# Editing a minibinder against a Flavicella Crp/Fnr family transcriptional regulator

Target sequence: MNELYIFMNNISPLSETSYNIYMDMCKNKTFKAGTILTEIDTVPEYLYFIKTGVARSFSVTEKGVEYIRSLVSTNNILAATEALITKQPSKVACQCLTDCDVIVVDYNLLTQKCKENIEIAGWYTKILELHYMNSQKINTELLTMNATQRYLILQKRIPNIDNLINQYHIASRLGITPIQLSRIRKKLYSK

Starting binder: MTELEFAIEEAMFQLKIIDDLLKMIEEKGGASDEDLEDLEEFVEYFKGKVEKVKEAAERERRERQ

Structure prediction before any mutation:
């Protein structure tokens, strides 16, 4: 039983034939922590499906200060999506924060296969809808929740995150300082 | 970036956290018990990052041989 096929088929029905067509354009790769998957100011070519590990997208200010755009883990997609769609140099970088097992997908080939195969197009459309809804959910959380509530939700989305990545990245994703994060953790988990 | 470069960057982030805490203590003119607990904990995290740098450096040297 192929776990990836089951996962994809549950999102949108795919015949085994369509699944095999999809997988033929994909590459399974492992990347070490710190690997840059997408560089700022380059035109990206790939989507990345994270099987294991944690990765981020981030921007860099003119002074060299990094800030997190997203944290992505198991069964989620990481991409410089705007740059892929517009074919423009990316304003964000994508980077592994842990060792990652990743499926690498050529975006142009994916969009070509979508024109040729309604099941692949249906699947990709559903993925985009889920991604949009997730982005809307995160925006609502930022507008309506305090940092403690957002931290608890982040822990549910990425189990064991506190042991997987640097507290700097967690705090950046939450829009707080590492000192503030430390105080939140103490209030939640110590006497 | 290389594994070593990443490990160094992670250590530098932790060092900045320590620096920020010390500056906050200086600005307010004293340290609470919670500040001192944070300082000790952040230093332990930094030690952990240094170990990662050492491990990455050793792997890089072995790969060059």

Nothing here was measured: every structure and every effect on binding comes from a prediction model.

## The middle of the binder's first helix

Round 1 changes phenylalanine 13 to isoleucine. Against the target, this variant is predicted to perform worse than the starting design, our first template. Phe13 rests against the target's Tyr168 and His169, whereas Ile13 meets Asn166, Gln167 and Tyr168. The whole binder shifts, and its Phe6 leaves the target's Ala33, Gly34 and Gln95 for Asn163, Leu164 and Ile165. Isoleucine, which branches close to the backbone, may fit poorly here.

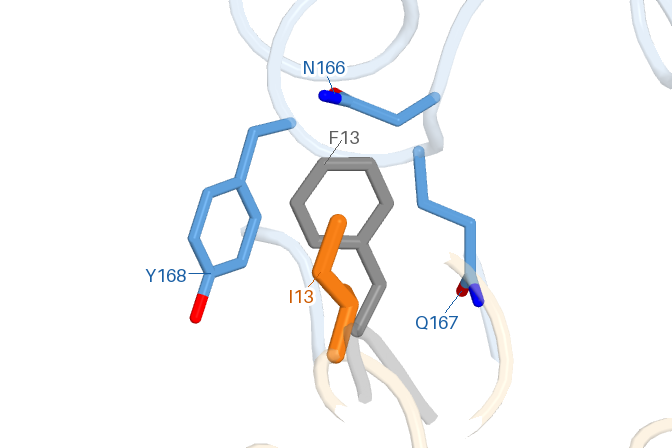
Phenylalanine 13 to isoleucine beside the target's Asn166, Gln167 and Tyr168, with the old binder laid onto the new pose (old side chain gray, new orange, target residues blue). Each close-up shows one of several predicted models, with close polar atoms joined by dashes; the description keeps to bonds found in a majority of the models.

Round 2 tries phenylalanine 13 to leucine. The model suggests this leaves the binder holding the target more tightly, so it becomes the template. Leu13 keeps the target's Tyr168 but gives up His169, and the binder's Glu10 loses its packing against the target's Asn166. Lost contacts don't explain a gain, though leucine does generally suit helices better than isoleucine.

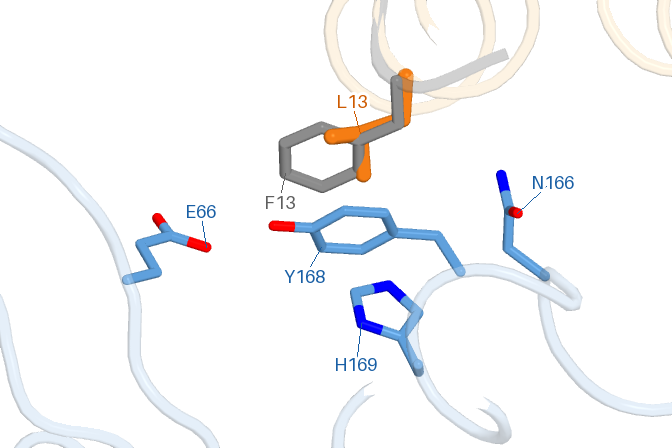
Phenylalanine 13 to leucine, with the target's Glu66, Asn166, Tyr168 and His169.

## Around the target's Asn166 and Tyr168

Round 3 pairs glutamate 9 to lysine with lysine 49 to tyrosine. The predicted consequence is strengthened binding, and both edits are carried forward. On the binder's second helix, Tyr49 lies against the target's Asn166 as Lys49 did, perhaps offering a broader surface. Neither residue at position 9 makes a steady contact in this comparison, but Glu9 sat near the target's Glu66 in the starting model, so lysine may ease repulsion. Either edit could be responsible.

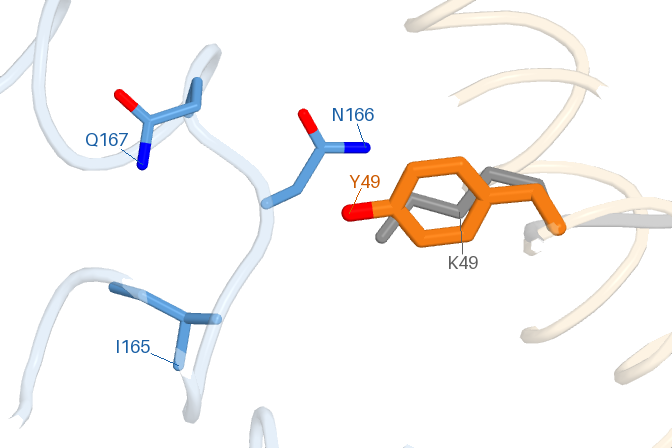
Lysine 49 to tyrosine, with the target's Ile165, Asn166 and Gln167.

Round 4 combines methionine 1 to serine, glutamate 3 to aspartate and leucine 13 to tyrosine. Together they are expected to leave binding about as it is, and the template stays. Tyr13 keeps the target's Tyr168, reaches His169 and hydrogen-bonds to Glu66. Meanwhile, the shorter Asp3 loses a salt bridge to the target's Lys32, and Ser1 drops methionine's faint contacts. Gains and losses may cancel.

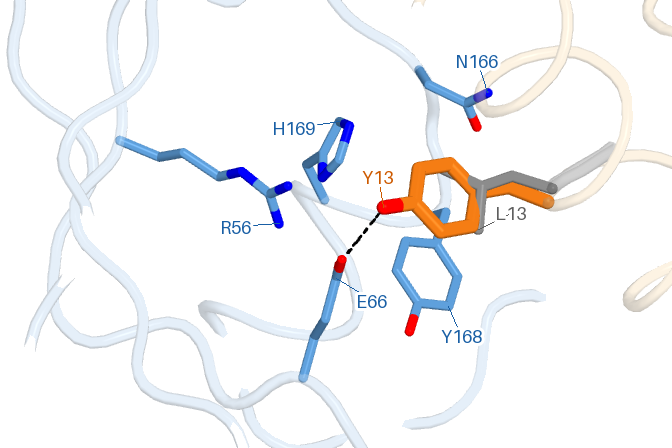
Leucine 13 to tyrosine, with the target's Arg56, Glu66, Asn166, Tyr168 and His169.

Round 5 makes leucine 13 to phenylalanine and tyrosine 49 to aspartate. This variant performs far worse than the template in the prediction. Phe13 now touches the target's Gln167, Pro178 and Ser182 as well as Tyr168, while Asp49 abandons Asn166 for a salt bridge with Lys186. The binder's Glu10 loses its backbone hydrogen bond with the target's Asn166. Such different partners suggest a displaced binder, which a new salt bridge need not rescue.

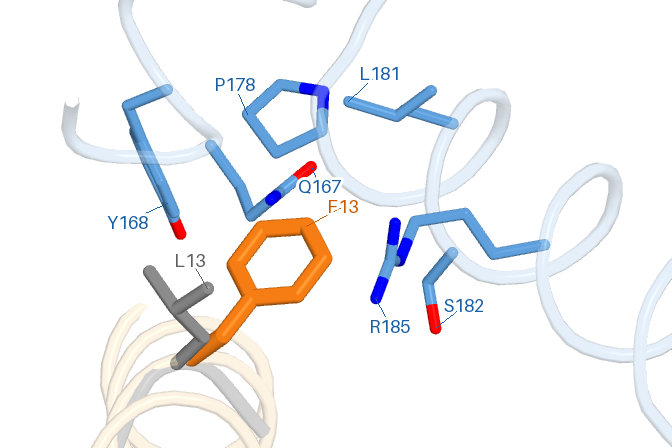
Leucine 13 to phenylalanine, with the old binder laid onto the new pose, near the target's Gln167, Tyr168, Pro178 and Ser182.

## The target's helix from Pro178 to Lys187

Round 6 brings isoleucine 17 to leucine, methionine 24 to tyrosine and aspartate 38 to glutamine. These probably leave the binder attached far less tightly, going by the model. Asp38 forms salt bridges with the target's Arg183 and Lys186; neutral Gln38 hydrogen-bonds to Ser182 and Arg183 but cannot pair charges. Leu17 keeps the target's Pro178 and loses Tyr168, while Tyr24 trades packing on Ile179 for a graze of Arg183. The missing charge is a plausible cause, though not isolated.

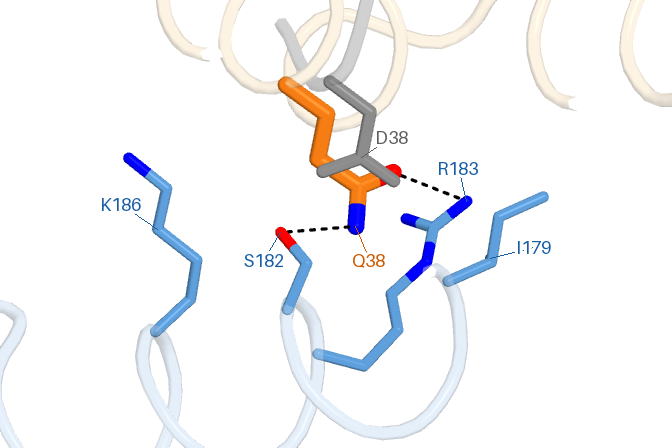
Aspartate 38 to glutamine, with the target's Ile179, Ser182, Arg183 and Lys186.

Round 7 introduces methionine 24 to leucine, glutamate 34 to tryptophan and glutamate 41 to aspartate. The computed consequence is stronger binding, and all three join the template. Glu34 had a salt bridge with the target's Arg183, whereas Trp34 spreads across Arg183, Lys186 and Lys187. The long stems and positive tips of such residues can suit an aromatic ring. Asp41 retains the salt bridge to the target's Lys186, and Leu24 only brushes Ile179, where methionine packed. Tryptophan is the likeliest contributor, but was not tested alone.

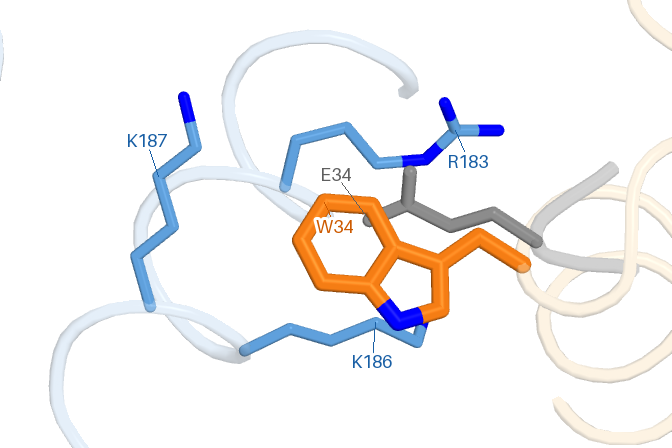
Glutamate 34 to tryptophan, with the target's Arg183, Lys186 and Lys187.

## Along the binder's second helix

Round 8 changes only tyrosine 49 to asparagine. Its predicted effect is to weaken binding, so tyrosine stays. Asn49 hardly reaches the target's Asn166, which suggests that the ring supplies useful packing. A new contact between the binder's Glu3 and the target's Lys32 does not make up the difference.

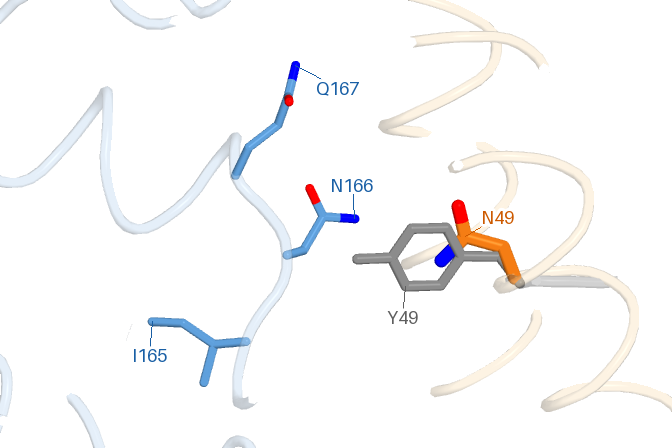
Tyrosine 49 to asparagine, with the target's Ile165, Asn166 and Gln167.

Round 9 combines tryptophan 34 to glutamine, aspartate 38 to histidine and tyrosine 49 to serine. The variant is predicted to fare far worse than the template. Neither Gln34 nor Ser49 holds a steady contact where the rings once packed. His38 still hydrogen-bonds to the target's Ser182, but merely leans on Arg183 and Lys186, and the binder's Asp35 also loses its salt bridge to Arg183. With packing and charge pairing removed together, the blame cannot be divided.

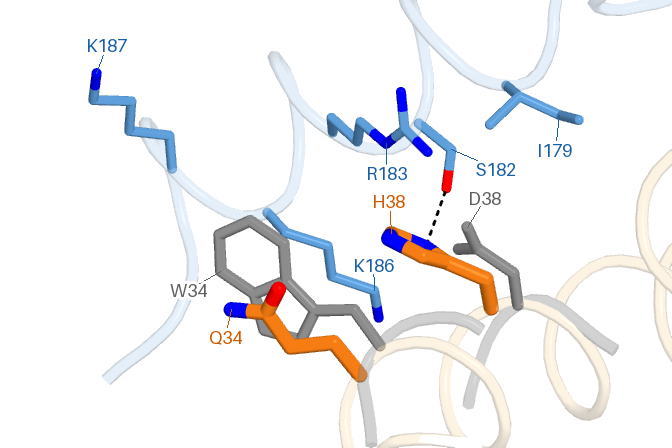
Aspartate 38 to histidine and tryptophan 34 to glutamine, with the target's Ser182, Arg183, Lys186 and Lys187.

## The face of the binder's first helix

Round 10 makes phenylalanine 6 to methionine, leucine 13 to tryptophan and leucine 24 to isoleucine. These are expected to leave the binder gripping far less tightly. Phe6 covers the target's Ala33, Gly34 and Leu97, but Met6 touches only Gly34. Trp13 adds the target's His169 to Tyr168, and position 24 still just skims Ile179. The binder's Glu10 again loses its backbone hydrogen bond with the target's Asn166, so the new side chains may disturb how this helix sits.

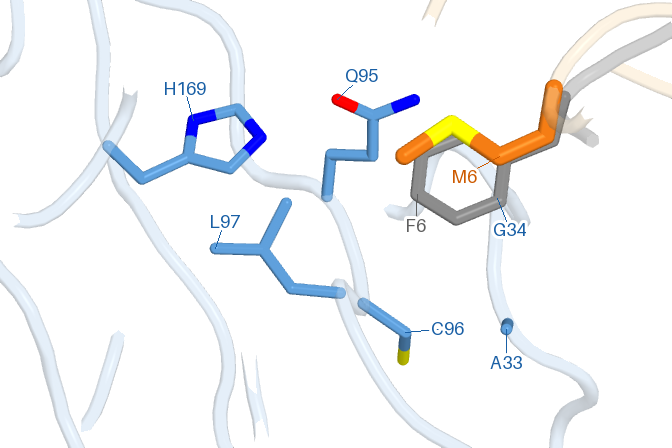
Phenylalanine 6 to methionine, with the target's Ala33, Gly34, Gln95 and Leu97.

Round 11 changes glutamate 10 to leucine. The modelled consequence is greatly weakened binding. Glu10 makes a backbone hydrogen bond with the target's Asn166 and a hydrogen bond to His169, while Leu10 simply rests on Asn166. The binder's Tyr49 gains a hydrogen bond to that asparagine, but its Trp34 slips off the target's Lys186. This single edit suggests that greasy contact cannot replace Glu10's polar bonds.

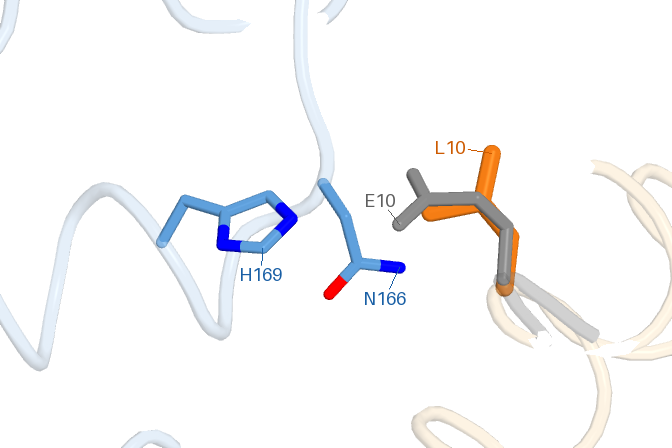
Glutamate 10 to leucine, with the target's Asn166 and His169.

Round 12 tries leucine 13 to isoleucine. What this does to binding, in the prediction, is weaken it. Both side chains sit against the target's Tyr168, so the contacts offer no explanation. As in round 1, isoleucine's branching may suit this helical position less well.

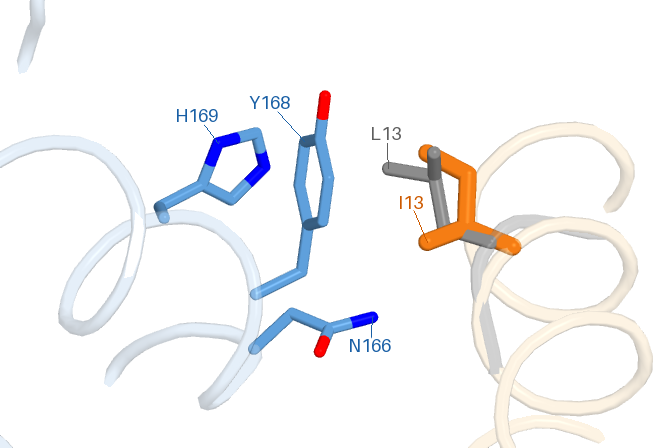
Leucine 13 to isoleucine, with the target's Asn166, Tyr168 and His169.

## Facing the target's Lys186

Round 13 pairs glutamate 37 to glutamine with aspartate 38 to histidine. The model has this variant performing far worse than the template. Gln37 lies against the target's Lys186 just as Glu37 did. His38 keeps the hydrogen bond to the target's Ser182 but forfeits the salt bridges to Arg183 and Lys186. Nearby, the binder's Asp35 and Trp34 lose the target's Arg183 and Lys187, respectively. Removing negative charge opposite this basic patch is the likely problem.

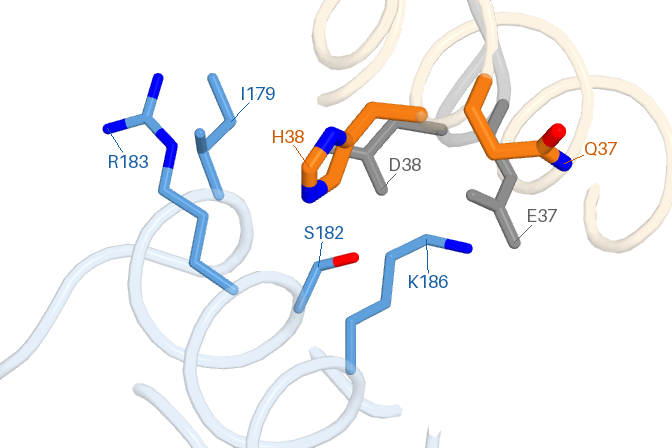
Aspartate 38 to histidine and glutamate 37 to glutamine, with the target's Ser182, Arg183 and Lys186.

## The binder's N-terminal end and second helix

Round 14 brings glutamate 3 to proline, glutamate 10 to lysine and glutamate 37 to arginine. Probably these leave the binder far less tightly bound, as predicted, and the model cannot place it with confidence. New contacts therefore can't be read. Lys10 replaces the hydrogen-bonding partner of the target's Asn166 and His169, and Arg37 puts positive charge where glutamate met Lys186; either could be costly.

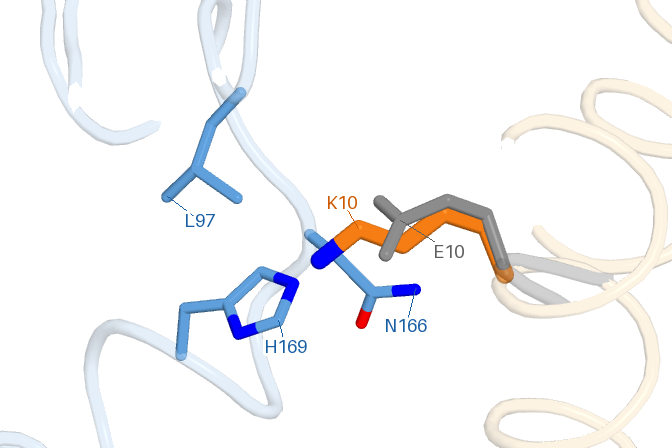
Glutamate 10 to lysine, with the variant laid onto the earlier design's pose, beside the target's Leu97, Asn166 and His169.

Round 15 combines phenylalanine 6 to leucine with tyrosine 49 to glutamine. The predicted result is much weaker binding, and the template stands. Leu6 keeps the target's Ala33, Gly34 and Leu97, but Gln49 scarcely meets Asn166. The binder's Met1 and Glu3 gain backbone hydrogen bonds with the target's Thr35 and Ala33, while its Glu10 loses the one with Asn166. The two rings may help hold Glu10 in position.

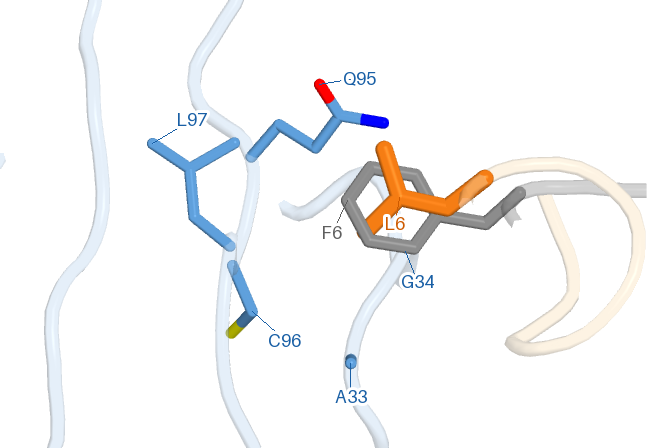
Phenylalanine 6 to leucine, with the target's Ala33, Gly34, Gln95 and Leu97.

## What this target wants

The best design is the template from round 7, carrying Lys9, Leu13, Leu24, Trp34, Asp41 and Tyr49. It is predicted to bind far better than the start, with a confidently modelled interface.

Final binder: MTELEFAIKEAMLQLKIIDDLLKLIEEKGGASDWDLEDLEDFVEYFKGYVEKVKEAAERERRERQ

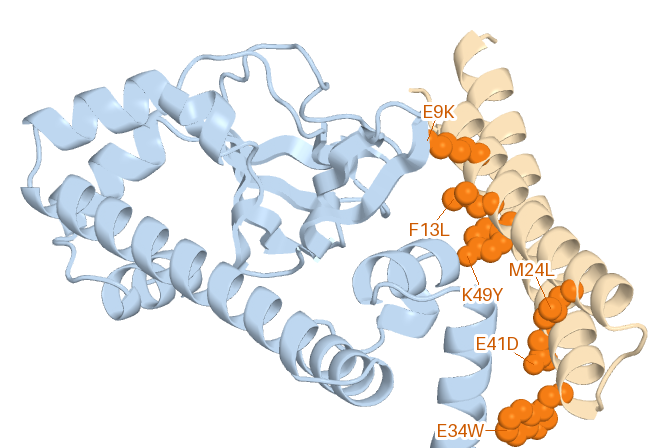
The final complex, with the target pale blue, the binder pale orange and side chains that differ from the start as orange spheres.

On the binder's first helix, the predictions favor glutamate at 10, bonding to the target's Asn166 and His169, and leucine at 13 against Tyr168. Single edits support both, as they do Tyr49 on the second helix, against the target's Asn166. Less directly, they favor Phe6 over the target's Ala33, Gly34 and Leu97, and Lys9, which forms a salt bridge with the target's Glu66 in the final model. The binder's Ile17, Leu21 and Phe42 supply nonpolar packing around the target's Pro178 and Ile179.

Opposite the target's Arg183, Lys186 and Lys187, the predictions favor a broad ring at binder position 34, backed by acidic side chains at 35, 38 and 41. Every variant lacking Asp38 fares far worse, though each carries other edits too.

The models argue against isoleucine at 13, leucine at 10, smaller polar residues at 49, and stripping negative charge from the face that meets the basic patch.